Researcher: The target is a DUF3577 domain-containing protein from Gammaproteobacteria: MSEKTYFNLYTSGLGYVNRVRTVTPKRGEPFLCCDIAALSGAADDVDYVRFDCKVTGSEARKLIARCEQAVNEKRKVLIHFRLGDLYVDMFTYSKGERKGETGVSLKARLLYIGLIKIDGEVVWQAGNQEAEAEADAA

The starting nanobody, numbered sequentially like the target, is: EVQLVESGGGVVQPGRSLRLSCAASGFLIRPFTMHWVRQAPGKGLEWIGNINDEGTTIYNPSLKSLVTISRDDSTNTLYLQMNSLRAEDTAIYYCARNSLGSDEIDYWGKGTLVTVSS

In silico complex, binder last:
């Protein structure tokens, strides 16, 4: 099929950003990663689902980079996110009490950020992406 | 199950060009950095280059004028174009997947043999 249909599967929600880090491959460009602890369930009995994300695209990278200091200072950085290409990464623990057991990591690309709150206060909100790009240029 | 299957190898005359394909199944390649690596008879592995999820390529400097790596995420396929082939390019050619979030190869293809001979 010359115009093969490509089905995208997205995951979106609210979550706390943790472990913002730059990975520097031996042979490759550095890339930005973070964990997202996504909120699930009732507000008074919240469960968390952790995603290990590569931050993809220039706007999401700028936004996460701006949050890195707040994350390192252990402030509560809450985002409205959209993830793509969710992947279940299975591995075997190589040491410790769980040695030989299978572990699971949920990995994804962080594609879009619609809202950022730090310690409960809105510090950024997508509602007009042209305005955000113009502010970055200033 | 994760699989990487190379194709397009075979016997080719010196000076010719050849395009290898790597078909992935059991996962989507779009988020991954992908590598090409080769192993000549009696030699160790030689890294050819990689391509990240944004299309940025990095090549082994000794090969960079001779090779081009591309990807087509919609067909889940990685490509290696090789030009001006010489006898020393005779090798088994492997594609490989880089782990997400780290600098490690976690899956290797089966390999495809390229023989450059008159």
């Amino acid at each position: 099929m010359s115009e093969k249909t490509y089905f995208n599967l997205y995951t979106s929600g609210l979550g706390y950003v943790n472990r913002v880090r730059t990975v520097t491959p031996k042979r490759g460009e550095p890339f930005l990663c973070c964990d997202i602890a996504a909120l699930s369930g009732a507000a008074d009995d919240v469960d968390y689902v952790r995603f290990d994300c590569k931050v993809t695209g220039s706007e999401a990278r700028k936004l996460i980079a701006r949050c890195e200091q707040a994350v390192n200072e252990k402030r509560k950085v809450l985002i409205h996110f959209r993830l793509g290409d969710l992947y279940v990464d299975m591995f075997t623990y190589s040491k410790g009490e769980r040695k030989g057991e299978t572990g699971v990591s949920l990995k994804a690309r962080l594609l879009y950020i619609g809202l950022i709150k730090i310690d409960g206060e809105v510090v950024w909100q997508a509602g007009n992406q042209e305005a955000e790009a113009e502010a970055d240029a200033a | 199950e994760v699989q990487l299957v190379e194709s397009g190898g075979g016997v080719v005359q010196p000076g010719r060009s050849l395009r290898l394909s790597c078909a992935a199944s059991g996962f989507l390649i779009r988020p991954f950095t992908m590598h090409w690596v080769r192993q000549a008879p009696g030699k160790g592995l030689e890294w050819i280059g990689n391509i990240n999820d944004e299309g940025t390529t990095i090549y082994n400097p000794s090969l960079k004028s001779l090779v081009t790596i591309s990807r087509d995420d919609s067909t889940n396929t990685l490509y290696l174009q090789m030009n001006s082939l010489r006898a020393e390019d005779t090798a088994i050619y492997y594609c490989a997947r880089n782990s997400l979030g780290s600098d490690e190869i976690d899956y290797w293809g089966k390999g495809t043999l390229v023989t450059v001979s008159s």

Where do they meet?

Modeller: All structures and binding effects here are computed, with none measured. The nanobody covers target strands bearing K54, D85, Y87, K107 and R109, and reaches a loop around P25 to G28.

Researcher: What does D53S do in the binder's CDR2?

Modeller: It scores far below the starting design, our baseline. D53 forms salt bridges with target K54 and R109, whereas the serine variant has no reliable pose. A short, neutral side chain probably cannot hold those two positive charges.

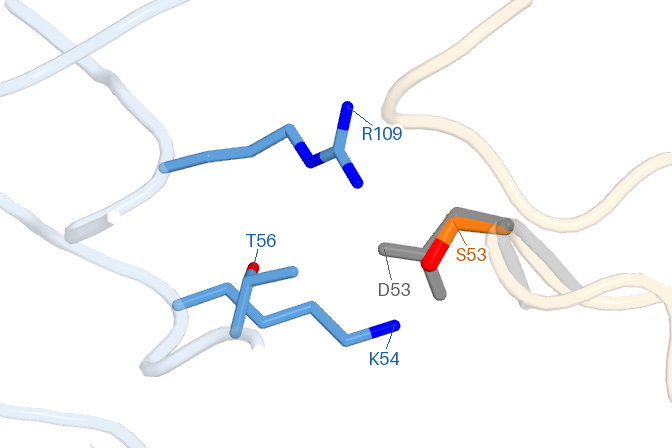
D53S overlaid on the baseline pose near target K54, T56 and R109, with the old side chain gray, the new orange and target residues blue. Here and below, any dashes link polar atoms that lie close in one sampled model; the description keeps to bonds found in a majority of the models.

Researcher: And P31Y, in CDR1?

Modeller: That is predicted to be very damaging. Proline rests against target D85 and R109, but with tyrosine the binder's placement is uncertain. The larger ring may not fit, or the loop may need proline's rigidity.

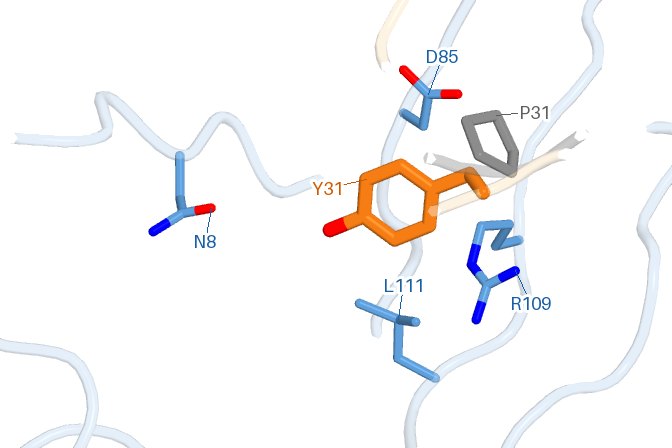
P31Y beside target N8, D85, R109 and L111.

Researcher: Next door, what about R30N?

Modeller: It falls far below the baseline. R30 lies against target Y6, hydrogen-bonds to N8 and forms a salt bridge with D85. Asparagine gives no dependable pose, plausibly because it lacks both the reach and the charge.

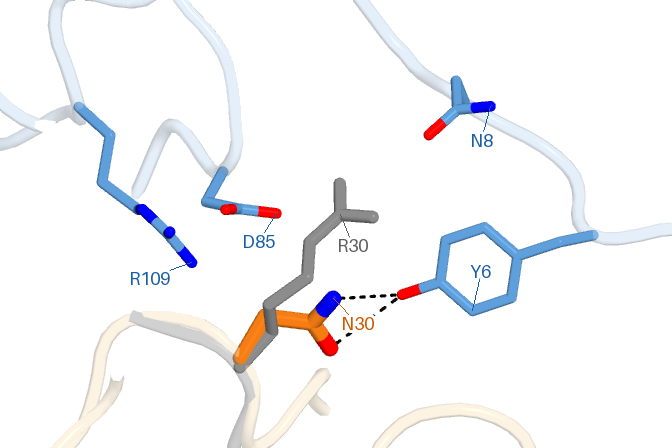
R30N with target Y6, N8, D85 and R109.

Researcher: How does S102P fare in CDR3?

Modeller: The predicted damage is large. S102 only grazes target V23 and F31, so lost contacts hardly explain why the variant cannot be placed confidently. Proline might force an unsuitable backbone shape.

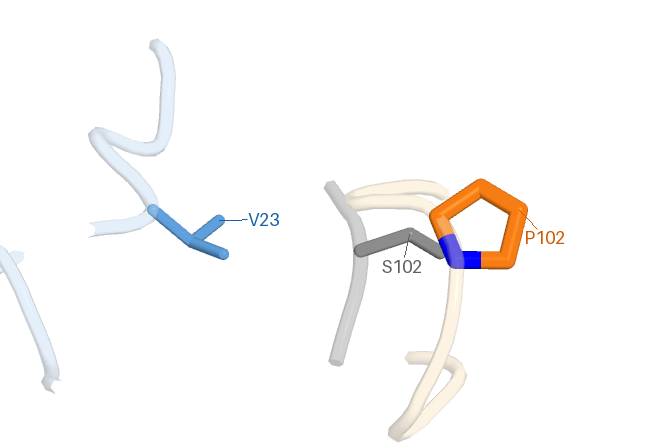
S102P overlaid on the baseline pose near target V23.

Researcher: What happens with R30I?

Modeller: It scores far below the baseline, with no convincing pose. Isoleucine is hydrophobic and branched, and cannot replace arginine's polar bonds to target N8 and D85, which may account for the drop.

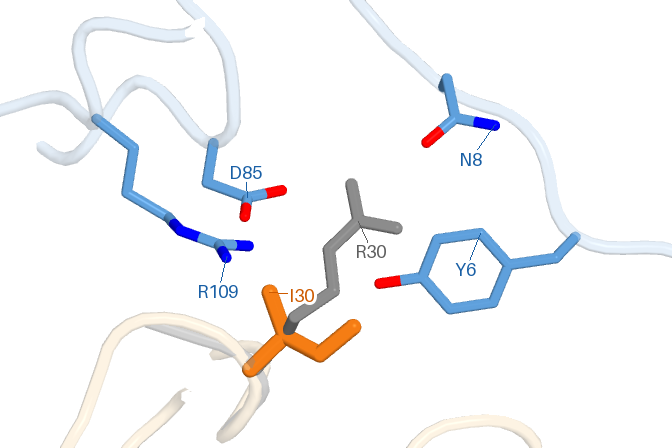
R30I overlaid on the baseline pose among target Y6, N8, D85 and R109.

Researcher: And I58N, in CDR2?

Modeller: This edit is predicted to be advantageous and enters the baseline. Isoleucine just brushes target G28, while asparagine sits against it more closely. A polar side chain may suit the exposed backbone of that loop. Elsewhere, binder L100 loses its backbone hydrogen bond to target K107.

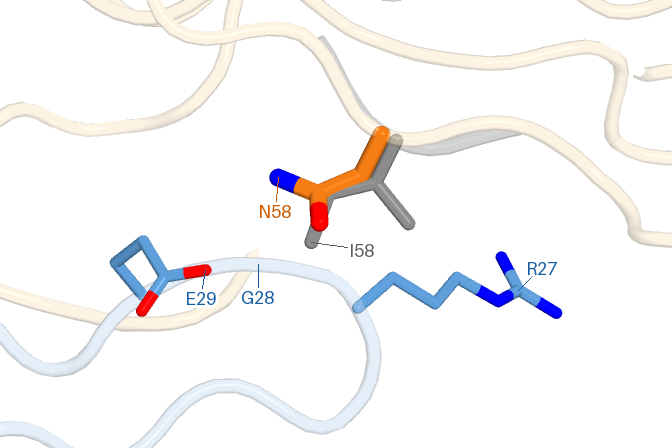
I58N beside target R27, G28 and E29.

Researcher: With N58 in place, what does D103Y do in CDR3?

Modeller: It lands far below the new baseline. D103 nestles against target P25 and hydrogen-bonds to the backbone of K26. Tyrosine leaves the pose unresolved, perhaps because its ring is too large for that close polar contact.

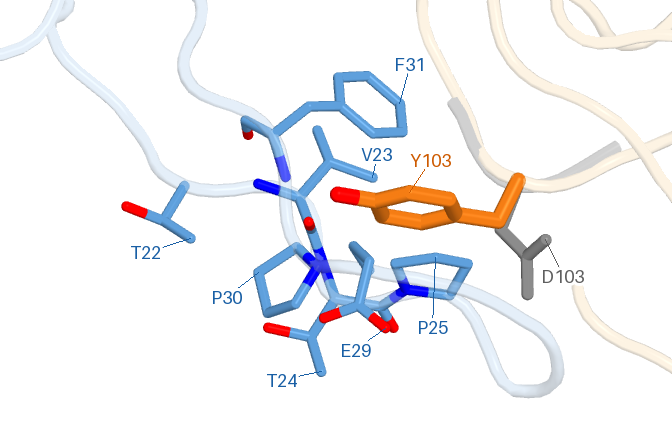
D103Y overlaid on the baseline pose near target V23, P25, E29 and F31.

Researcher: What about F32M, in CDR1?

Modeller: It scores above the baseline and is kept alongside I58N. Both side chains contact target Y87, and the backbone hydrogen bond from binder L100 to target K107 returns. Flexible methionine may let the neighbouring loops settle more easily than a rigid ring does.

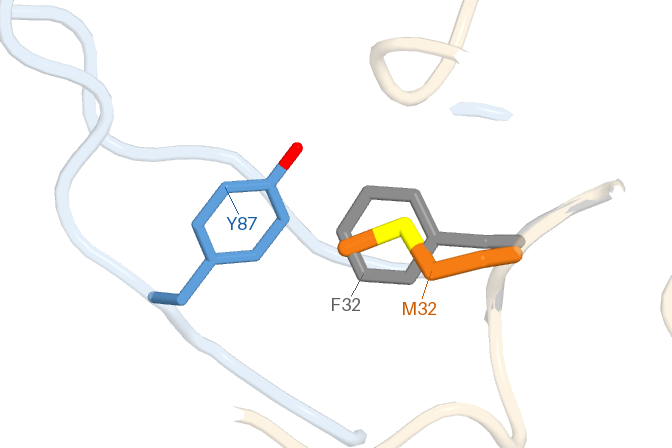
F32M next to target Y87.

Researcher: How does R30L fare on that background?

Modeller: It is predicted to be severely damaging, and no trustworthy pose emerges. Leucine could in principle cover target Y6, but it offers nothing to arginine's polar partners, N8 and D85.

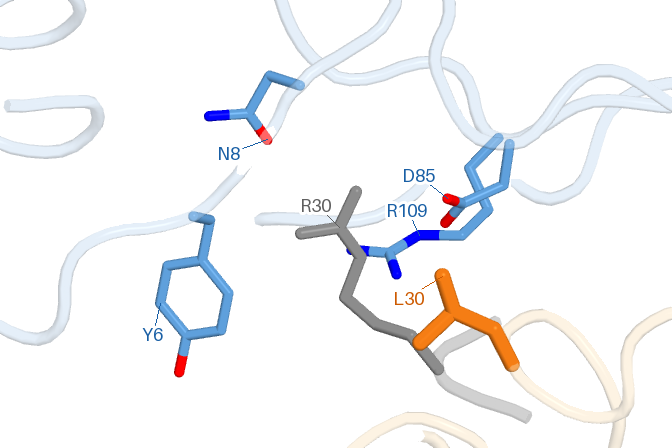
R30L among target Y6, N8, D85 and R109.

Researcher: And R30M, with a longer, unbranched side chain?

Modeller: That also scores far below the baseline, without a settled pose. All four replacements remove a positive charge near target R109, yet any relief from repulsion seems outweighed by losing arginine's bonds to D85 and N8.

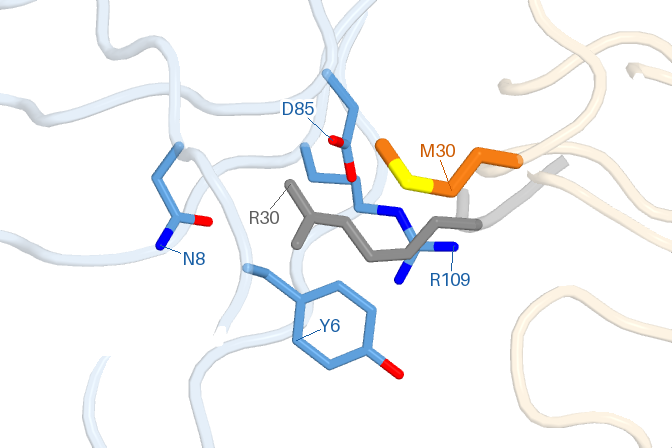
R30M near target Y6, N8, D85 and R109.

Researcher: What does N50W do in CDR2?

Modeller: The prediction is heavy damage. N50 hydrogen-bonds to the backbone of target R27, and with tryptophan the binder has no clear placement. The bulky indole probably forfeits that bond and crowds the target loop.

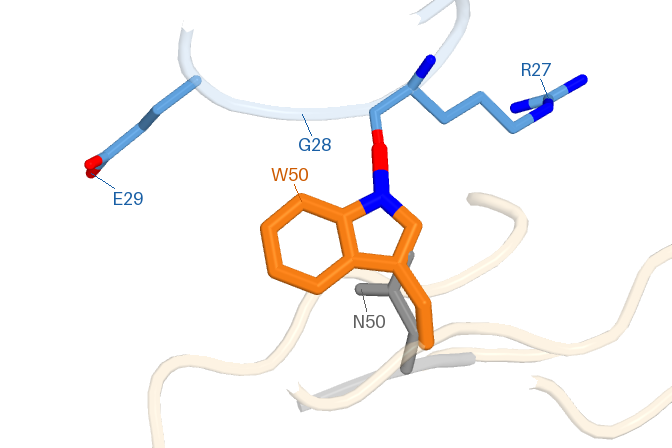
N50W beside target R27, G28 and E29.

Researcher: And G101T, in CDR3?

Modeller: It scores far above the baseline and is carried forward. Glycine only skims target V23, F31 and C33. Threonine fits against C33, D52, C53 and K54, and hydrogen-bonds to D52 and K107. It likely fills vacant space over the strands while its hydroxyl satisfies polar neighbours. The predicted gain comes despite binder L100 again losing its backbone bond to K107.

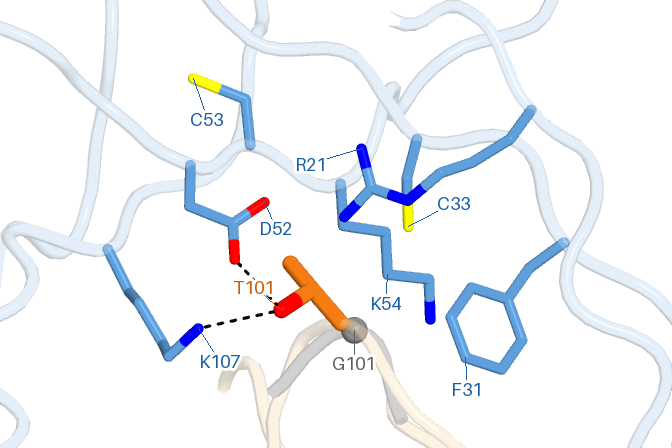
G101T with target C33, D52, C53, K54 and K107.

Researcher: In the same loop, what about N98Q?

Modeller: It is predicted to be tolerated, with no real gain, so N98 stays. Asparagine has no consistent target contact, and the longer glutamine merely grazes target F31, apparently too lightly to matter.

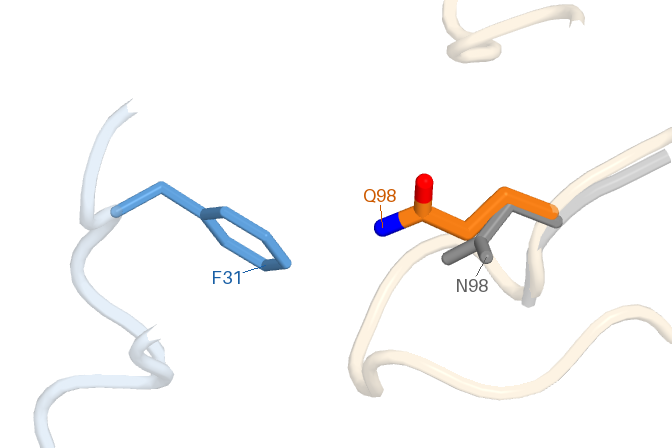
N98Q near target F31.

Researcher: Returning to CDR2, how does N58S compare?

Modeller: It scores about level with the baseline, which keeps N58. In this background asparagine only brushes target G28 and E29, and serine brushes G28. Either small polar residue seems to serve, so close packing may not explain the earlier gain over isoleucine.

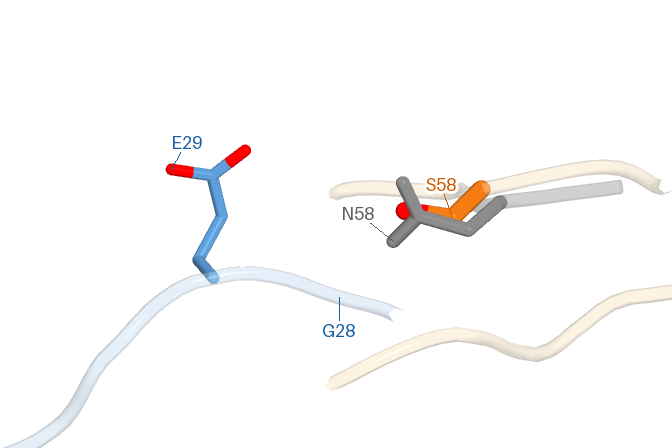
N58S beside target G28 and E29.

Researcher: And L28I, in CDR1?

Modeller: The prediction is essentially unchanged, and L28 remains. Leucine makes glancing contact with target Y6 and D85, and isoleucine with Y6 alone. Moving a branch point probably matters little at the edge of the interface.

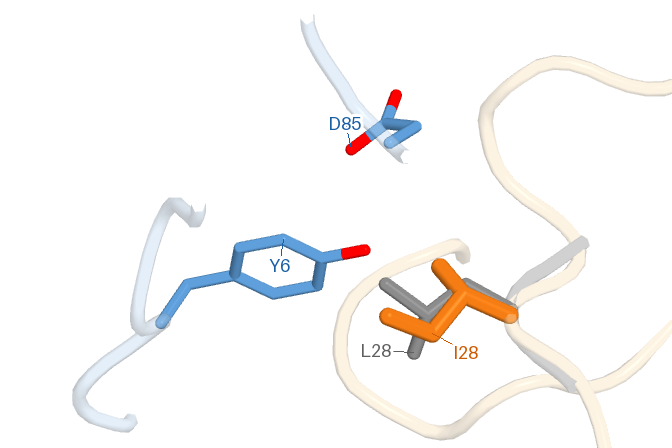
L28I with target Y6 and D85.

Researcher: What does L100F do in CDR3?

Modeller: It scores far below the baseline. Leucine lies against target K54, Y87, K107 and A108, and phenylalanine keeps those partners while adding R109. The contacts do not explain the loss, though the larger ring might strain the fit.

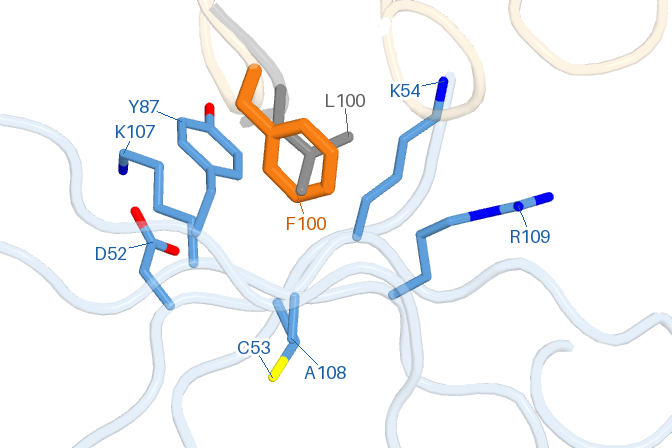
L100F among target K54, Y87, K107, A108 and R109.

Researcher: Which design ranks highest overall?

Modeller: The one carrying F32M, I58N and G101T, which scores far above the start and has a confidently predicted interface: EVQLVESGGGVVQPGRSLRLSCAASGFLIRPMTMHWVRQAPGKGLEWIGNINDEGTTNYNPSLKSLVTISRDDSTNTLYLQMNSLRAEDTAIYYCARNSLTSDEIDYWGKGTLVTVSS

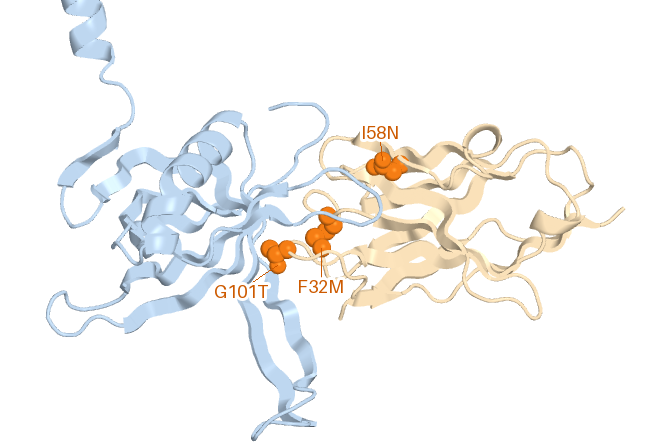
The whole final complex, with the target pale blue, the binder pale orange and the side chains changed by F32M, I58N and G101T as orange spheres.

Researcher: So what does this target want from a binder?

Modeller: The predictions favor matched charges: binder R30 against target D85, and binder D53 against target K54 and R109. Over the strands they favor moderately sized side chains, with proline at binder position 31, methionine at 32, leucine at 100 and especially threonine at 101, which both packs and hydrogen-bonds.

Along the target's P25 to G28 loop, they favor compact polar residues: binder N50 and D103 to bond with the backbone, and asparagine or serine at 58. Binder W47 also meets target R27, and binder E54 pairs with target R61, though no variant tests either. Binder positions 28 and 98 tolerate conservative edits.

The predictions argue against neutral replacements at binder positions 30 and 53, proline at 102, and large aromatic rings at 31, 50, 100 and 103.